A minibinder against the arginine repressor of Nanchangia anserum

The surface that the binder covers on the Nanchangia anserum arginine repressor is formed by helices and their adjoining loops, and it mixes hydrophobic, polar and acidic side chains. The binder is a three-helix protein of 70 residues. All structures and binding outcomes described here are computed rather than measured.

Target sequence: MRPEYTERDAVDTPNTKAARQALIVQVISQCKVRSQAHLLELLAEHGISVTQATISRDLYELHATKLRMANGVPYYAFPQMQSTDAQAIKNTAIGALATWSADLLVSSVAKDNFLVLRTPAGGAQLFASTIDNARLDEVLGCVAGDDTILVICASDEAAATLNTSLLRLAMGEIDAID

Starting binder: SPTPAENSRELARLMRELNYLLVYAPPDERAGRRLLRQYERLLKRVAASERRRVEFGIRMLRKYIRKIQQ

Computed backbone of the complex, before any changes:
């Protein structure tokens, strides 16, 4: 065990379960991880050494699934992060955003580079997940409470545009977001 | 009977499962029906302050299941 961060000098990542699981998500999203042994090797390259039992629990908690390439070789994936056809993934995510906007968007108000969304009680986390999954370039992220979402946009113009687009999408205009 | 705290922890678990199932997972009617039954059982035990959130989950799961059956 090395005494600290010698191998990754510019990284201030704590050695915690949350940080490890975030790295697992990143690695699986960036390459085709064929097995838990393969994942262990990749984590070791990032300075993380854990048992296969730990990785198995992590993958279970993260809801990782196995998919198969055309040649039958398995690989790990998360529904949110897997992509081999960027346009198809974007179309599917926009479709989901349209579906849930119709059910969940109670109101939408833009202020500066923020967008404040209201949902039915208990709906904010679900709707925020659909927004995150849509990977809108002008959205930096969002924070969900119980019935309120704060969306943080890259600019005031992005917030105003998204505000209009979400309202139109909720009303059934499938191509309101491009 | 479960305590209010135990019911609240169960609701948090069900809400995480709902999010996974409706947003990230491939369509799975059996999983949807299983989760719906858990929500329905919890509805009988939750405090008034949590009732709307349980009812929301039930409505979403029923809509989800109907959409799969089409």
């Amino acid at each position: 065990m090395r005494p600290e961060y010698t191998e990754r000098d510019a990284v201030d990542t704590p050695n915690t379960k949350a940080a490890r699981q975030a790295l697992i998500v990143q690695v699986i999203s960036q390459c085709k991880v064929r097995s838990q042994a393969h994942l262990l090797e990749l984590l070791a390259e990032h300075g993380i050494s854990v048992t296969q039992a730990t990785i198995s629990r992590d993958l279970y908690e993260l809801h990782a699934t196995k998919l198969r390439m055309a040649n039958g070789v398995p690989y790990y994936a998360f529904p949110q992060m897997q992509s081999t056809d960027a346009q198809a993934i974007k179309n599917t995510a926009i479709g989901a955003l349209a579906t849930w906007s119709a059910d969940l968007l109670v109101s939408s108000v833009a202020k500066d580079n923020f967008l404040v969304l209201r949902t039915p009680a208990g709906g904010a986390q679900l709707f925020a997940s659909t927004i995150d999954n849509a990977r809108l370039d002008e959205v930096l992220g969002c924070v969900a409470g119980d019935d309120t979402i704060l969306v943080i946009c890259a600019s005031d113009e992005a917030a105003a545009t998204l505000n209009t687009s979400l309202l139109r999408l909720a009303m059934g205009e499938i191509d309101a977001i491009d | 009977s479960p305590t209010p705290a135990e019911n609240s922890r169960e609701l948090a678990r069900l809400m995480r499962e709902l999010n996974y199932l409706l947003v990230y997972a491939p369509p799975d009617e059996r999983a949807g029906r299983r989760l719906l039954r858990q929500y329905e059982r919890l509805l009988k035990r939750v405090a008034a302050s949590e009732r709307r959130r349980v009812e929301f989950g039930i409505r979403m799961l029923r809509k989800y299941i109907r959409k799969i059956q089409q």

Each mutant is made from, and compared with, the parent sequence, meaning the best design so far. Substitutions always refer to the binder. The starting design has no reliably predicted position on the target.

1. N19F in helix 1, together with A25I in the following loop, is predicted to impair binding. Both substitutions add hydrophobic bulk, but neither the mutant nor the starting design can be placed with confidence, so contacts cannot explain the difference. Both are discarded.

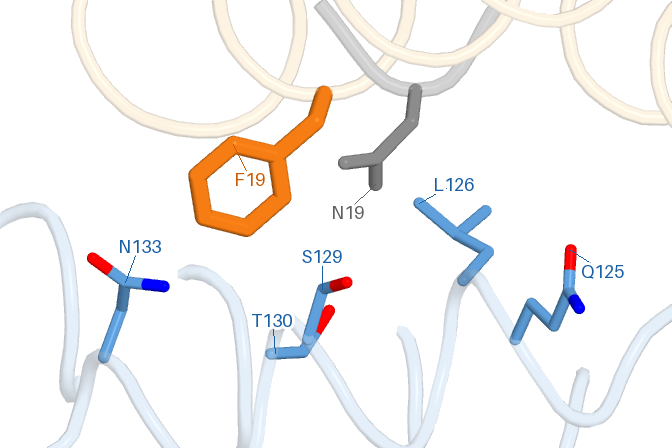
N19F, with the old side chain in gray, the new one in orange, and target Gln125, Leu126, Ser129, Thr130 and Asn133 in blue. The close-ups each come from a single predicted structure, whose polar contacts are dashed; the discussion ignores those that don't recur across predictions.

2. L22F in helix 1 is predicted to improve binding greatly. The binder now takes up a defined position, with its Phe22 resting against target Trp100 and Leu126. An aromatic ring offers a broader, flatter face than leucine and probably covers this hydrophobic patch more fully. This mutant becomes the parent sequence.

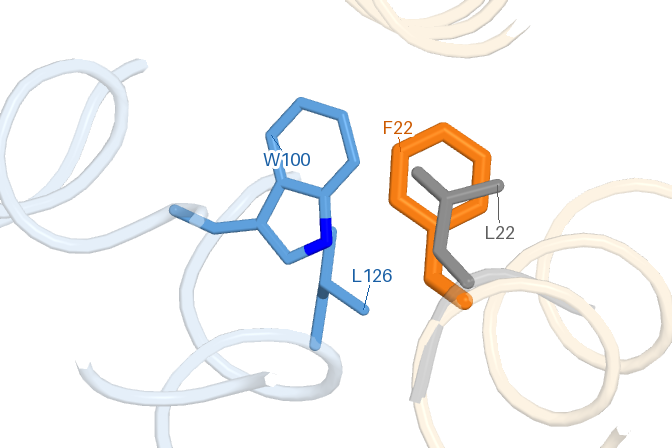
L22F beside target Trp100 and Leu126, with the old binder superimposed on the new pose.

3. The mutant carrying M15A in helix 1 and Y64R in helix 3 is predicted to bind more weakly. Binder Tyr64 lies against target Trp100, whereas Arg64 finds no lasting partner. Binder Met15 has no stable contact, and Ala15 only grazes target Leu126. The binder shifts: its Tyr20 meets target Pro79, but its Leu18 and Phe22 leave target Leu126, and its Arg53 loses a salt bridge to target Asp146. Lost aromatic packing is a plausible cause, although the substitutions are not separated. Neither is kept.

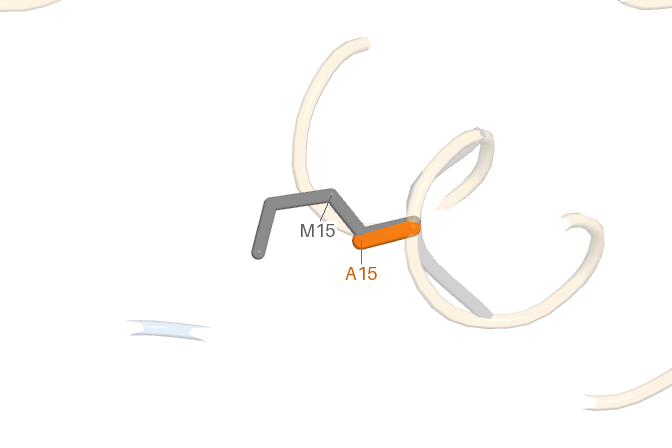
M15A, with the old binder superimposed on the new pose and no target residue near enough to draw.

4. F22V in helix 1 is predicted to weaken binding sharply. Valine still touches target Trp100 and Leu126, but binder Leu18, Met60 and Lys67 lose their packing against target Leu126, Leu104 and Trp100, respectively. Binder Lys63 gains a hydrogen bond to the backbone of target Thr99. The small, branched side chain seems to fill too little space to support the surrounding interface, and Phe22 stays.

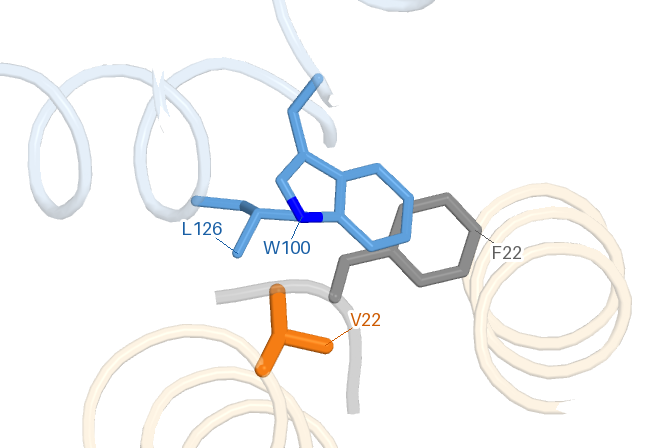
F22V with target Trp100 and Leu126.

5. Combining Y24Q, in the loop after helix 1, with F56V in helix 3 is predicted to impair binding severely. In the parent sequence, Tyr24 contacts target Asn133, and Phe56 covers target Leu104, Gly122 and Gly123. The mutant has no dependable pose. Glycines leave the backbone open to a flat ring, which valine may be unable to replace, but either substitution could be responsible. The parent sequence is unchanged.

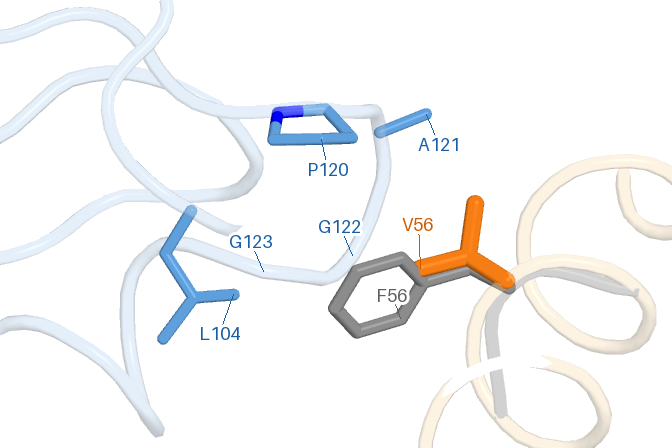
F56V overlaid on the earlier pose, with target Leu104, Pro120, Ala121, Gly122 and Gly123.

6. With L18V and F22M, both in helix 1, the design is predicted to bind far more weakly. Binder Leu18 and Phe22 sit about one helical turn apart and share target Leu126, with Phe22 also reaching target Trp100. Shortening one and making the other flexible may loosen this hydrophobic cluster. The mutant cannot be placed reliably and is set aside.

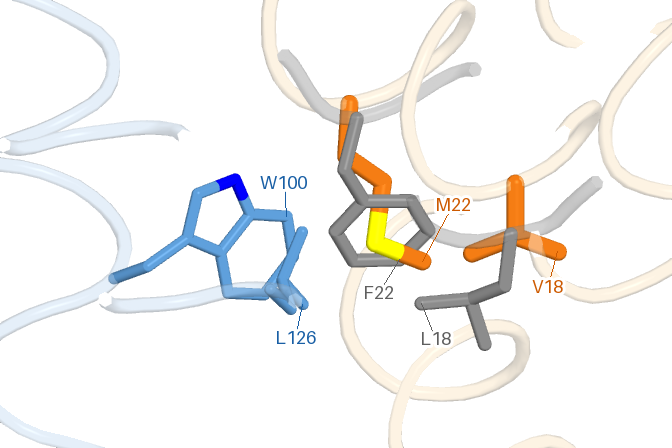
F22M and L18V with target Trp100 and Leu126.

7. L18Y in helix 1 and K63M in helix 3 are together predicted to weaken binding greatly, and no well-defined complex remains. Methionine cannot reproduce the salt bridge from binder Lys63 to target Asp103. Tyrosine may also be too large or polar for the place where binder Leu18 meets target Leu126. Their separate effects are unknown, and neither is retained.

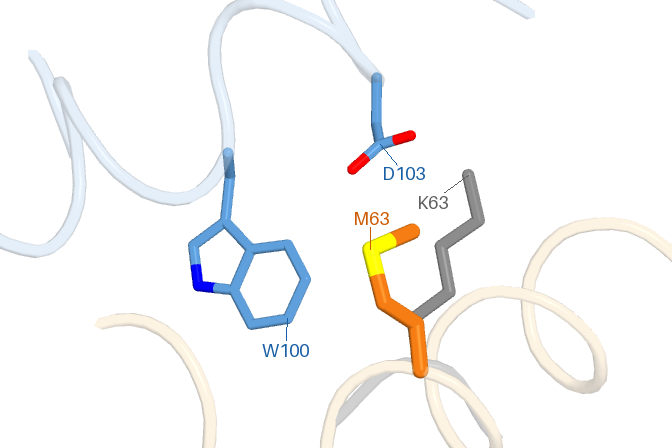
K63M overlaid on the earlier pose, with target Trp100 and Asp103.

8. The pairing of L18F in helix 1 with F56P in helix 3 is predicted to impair binding heavily, leaving the binder's position uncertain. Proline removes the ring that covers target Leu104, Gly122 and Gly123, and it can distort a helix because it lacks a backbone amide hydrogen. Crowding of target Leu126 by binder Phe18 could also contribute. The parent sequence stands.

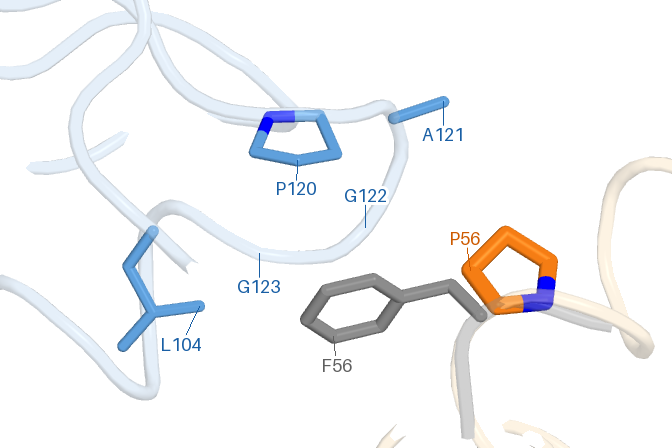
F56P overlaid on the earlier pose, with target Leu104, Pro120, Ala121, Gly122 and Gly123.

9. The mutant with Y24Q in the loop and R52Y in helix 3 is predicted to bind much more tightly. Binder Arg52 contacts only target Ala121, whereas Tyr52 lies across Ala121, Gly122 and Asp146 and hydrogen-bonds to that aspartate. Position 24 exchanges its packing against target Asn133 for a glancing contact with target Gln80. Binder Met60 and Asn19 both gain contact with target Leu126, and Asn19 trades its hydrogen bond to target Ser129 for packing. Tyrosine plausibly suits these target loops by supplying both a ring and a hydroxyl, although Y24Q may share the credit. Both substitutions enter the parent sequence.

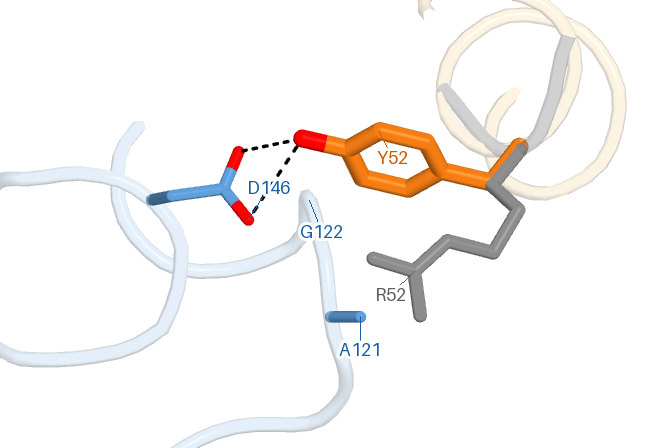
R52Y beside target Ala121, Gly122 and Asp146, with the old binder superimposed on the new pose.

10. A12R in helix 1, with the reversion Y52R in helix 3, is predicted to weaken binding substantially. Position 12 makes no persistent contact in either form. Binder Arg52 keeps target Ala121 and forms a salt bridge to target Asp146, but the tyrosine's packing against Gly122 and Asp146 is gone. Binder Met15 gains contact with target Gln125. Charge pairing appears a poor substitute for the ring, though an effect of A12R cannot be excluded. The mutant is dropped.

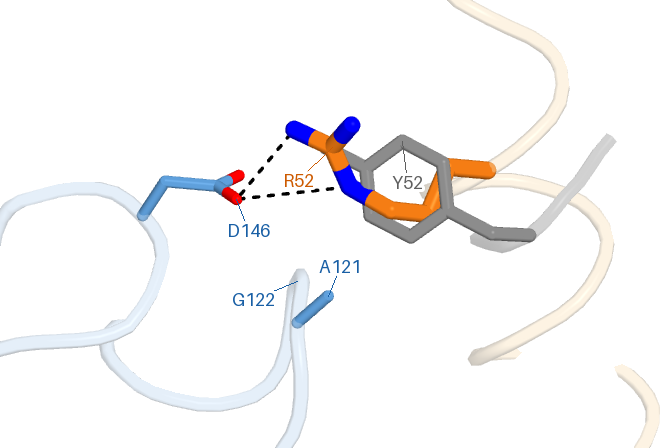
Y52R with target Ala121, Gly122 and Asp146.

11. The adjacent helix 3 substitutions Y52R and R53Q are predicted to impair binding greatly. Binder Arg52 touches only target Ala121. Binder Gln53 contacts target Gly122 and hydrogen-bonds to its backbone, replacing the salt bridge from Arg53 to target Asp146. Binder Asn19 also loses target Leu126. Neither substituted position now engages Asp146, which probably accounts for part of the decline. Tyr52 and Arg53 remain in the parent sequence.

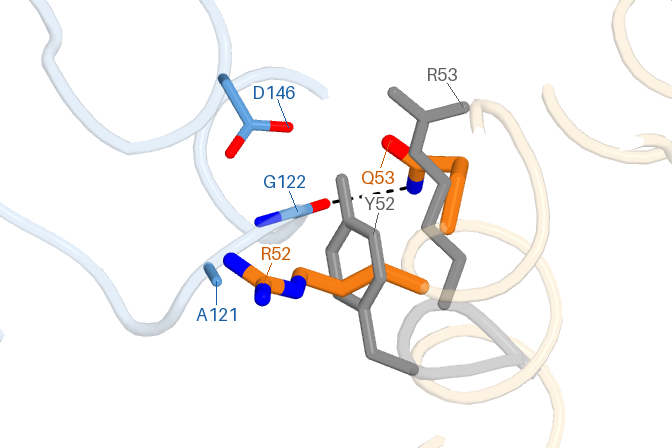
Y52R and R53Q with target Ala121, Gly122 and Asp146.

12. A12R in helix 1, combined with K44P in helix 2, is predicted to improve binding. Neither position contacts the target consistently, before or after, so the contacts do not explain the gain. An indirect effect on the binder's shape is possible. Both substitutions are carried forward.

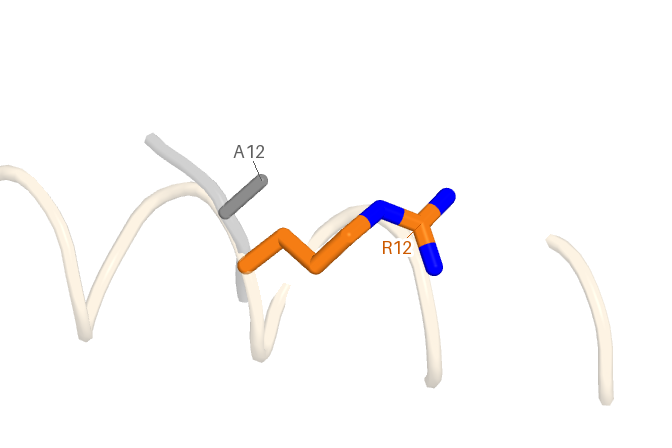
A12R, with no target residue close enough to show.

13. V46A, in the loop after helix 2, and R59E in helix 3 are predicted to leave binding about the same. The old and new side chains all lack a stable target partner, which is consistent with the neutral result. The parent sequence is retained.

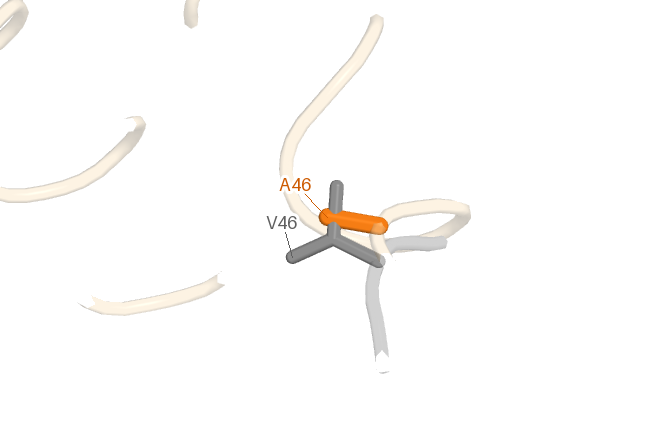
V46A, with no target residue within drawing range.

14. R59E alone is predicted to make little difference to binding. Although position 59 lies in helix 3 among interface residues, neither arginine nor glutamate holds a contact with the target. This may be why reversing the charge is tolerated. The substitution is not adopted.

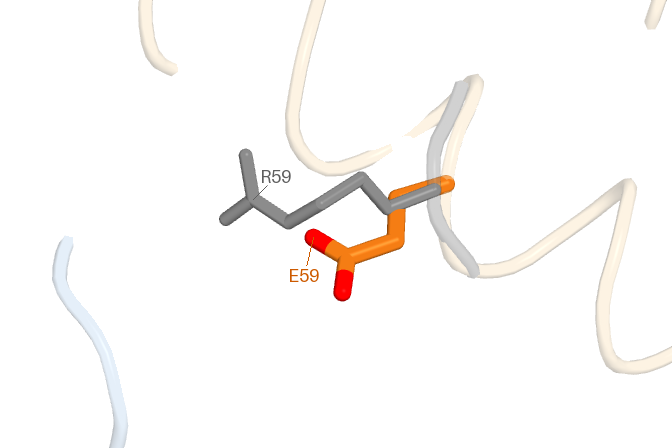
R59E, with no target residue near enough to draw.

15. With F22I in helix 1 and P26Q in the following loop, the mutant is predicted to bind more weakly. Binder Ile22 keeps target Trp100 and Leu126 and adds Thr130, and binder Gln26 reaches target Gln82 where proline has no regular partner. However, binder Met60 loses target Leu104, as it does with F22V. Branched aliphatic side chains at position 22 may support neighbouring packing less well than the ring, though P26Q could also matter. Neither is kept.

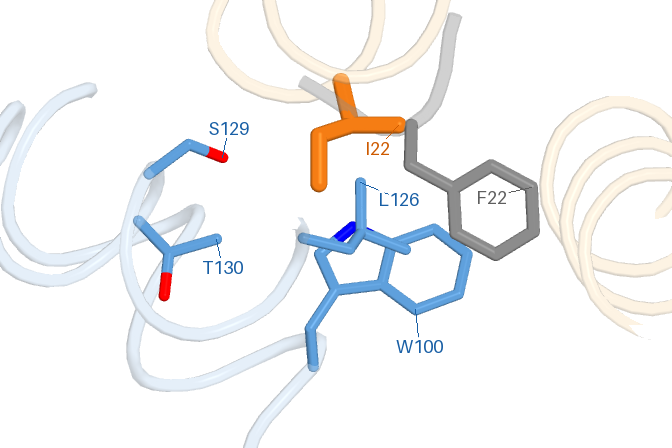
F22I with target Trp100, Leu126, Ser129 and Thr130.

16. T3S near the amino terminus and A47S in the loop before helix 3 are predicted to leave binding essentially unchanged. Both are conservative changes at loop positions that make no lasting target contact in either design. The parent sequence stays as it is.

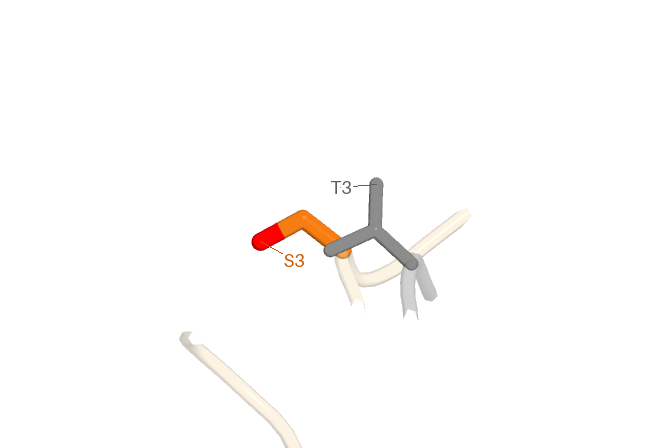
T3S, with no target residue close enough to show.

17. F22Q in helix 1 is predicted to weaken binding drastically, and the binder no longer has a credible position on the target. A flexible, polar amide is presumably a poor match for target Trp100 and Leu126, where it would be buried with few hydrogen-bond partners. Binder Phe22 is retained.

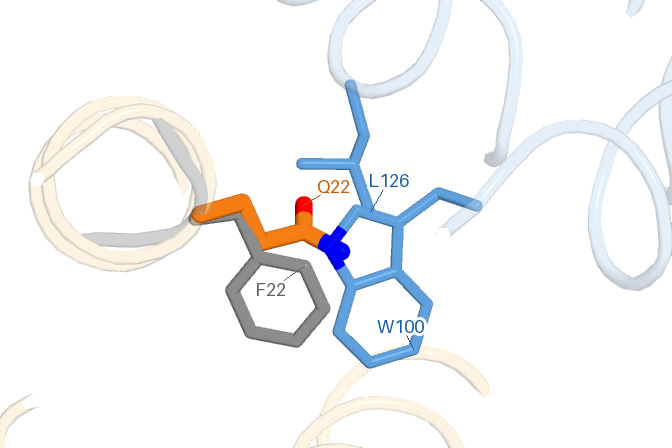
F22Q overlaid on the earlier pose, with target Trp100 and Leu126.

18. The mutant bearing A25V in the loop after helix 1 and R53Y in helix 3 is predicted to bind far more weakly, and its placement is unreliable. In the parent sequence, Ala25 sits against target Thr92, and Arg53 forms a salt bridge with target Asp146. Valine may crowd the first contact, while tyrosine lacks the charge for the second. Either could explain the loss, and both are rejected.

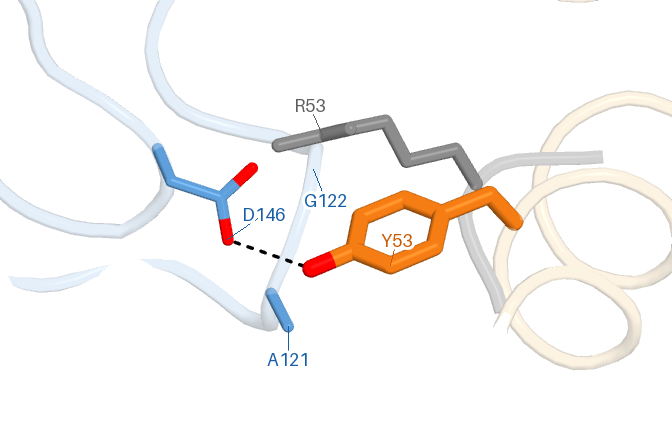
R53Y with target Ala121, Gly122 and Asp146.

The best design overall is mutant 12, which differs from the start by A12R, L22F, Y24Q, K44P and R52Y. It has a confidently modelled interface and is predicted to bind far more tightly than the starting binder.

Final binder: SPTPAENSRELRRLMRELNYLFVQAPPDERAGRRLLRQYERLLPRVAASERYRVEFGIRMLRKYIRKIQQ

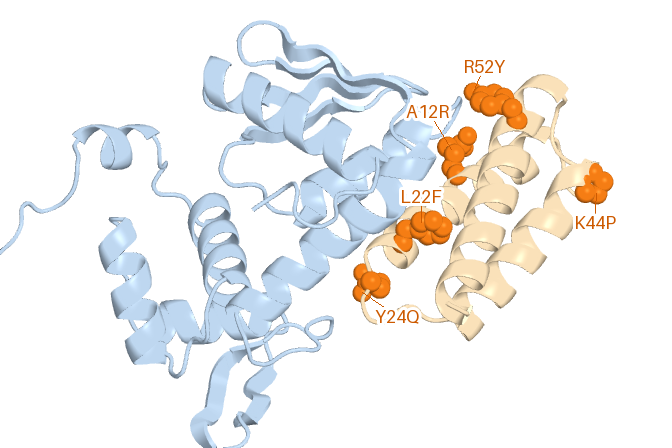
The final complex, with the target in pale blue, the binder in pale orange, and side chains that differ from the start as orange spheres.

The predictions favor a binder that covers target Trp100, Leu104 and Leu126 with hydrophobic side chains from helices 1 and 3. The clearest preference is for phenylalanine at binder position 22, which outperforms leucine, valine and glutamine in single substitutions. Binder Leu18, Asn19, Met60 and Tyr64 pack around the same patch, and Phe56 extends the coverage over target Gly122 and Gly123. At the edge, binder Val23 meets target Ser129, Thr130 and Asn133, and the small Ala25 meets target Thr92.

Around this core, the predictions favor partners for two target aspartates: tyrosine at binder position 52 and arginine at 53 for Asp146, and the positively charged binder Lys63 and Lys67 for Asp103. These preferences rest on modelled contacts and paired substitutions, so they are less certain. Binder positions 3, 46, 47 and 59 tolerate the changes tried. The changes to avoid are a smaller or polar side chain at position 22 and, on the evidence of paired substitutions, resizing Leu18, removing the rings at 52, 56 or 64, or neutralizing the charges at 53 or 63.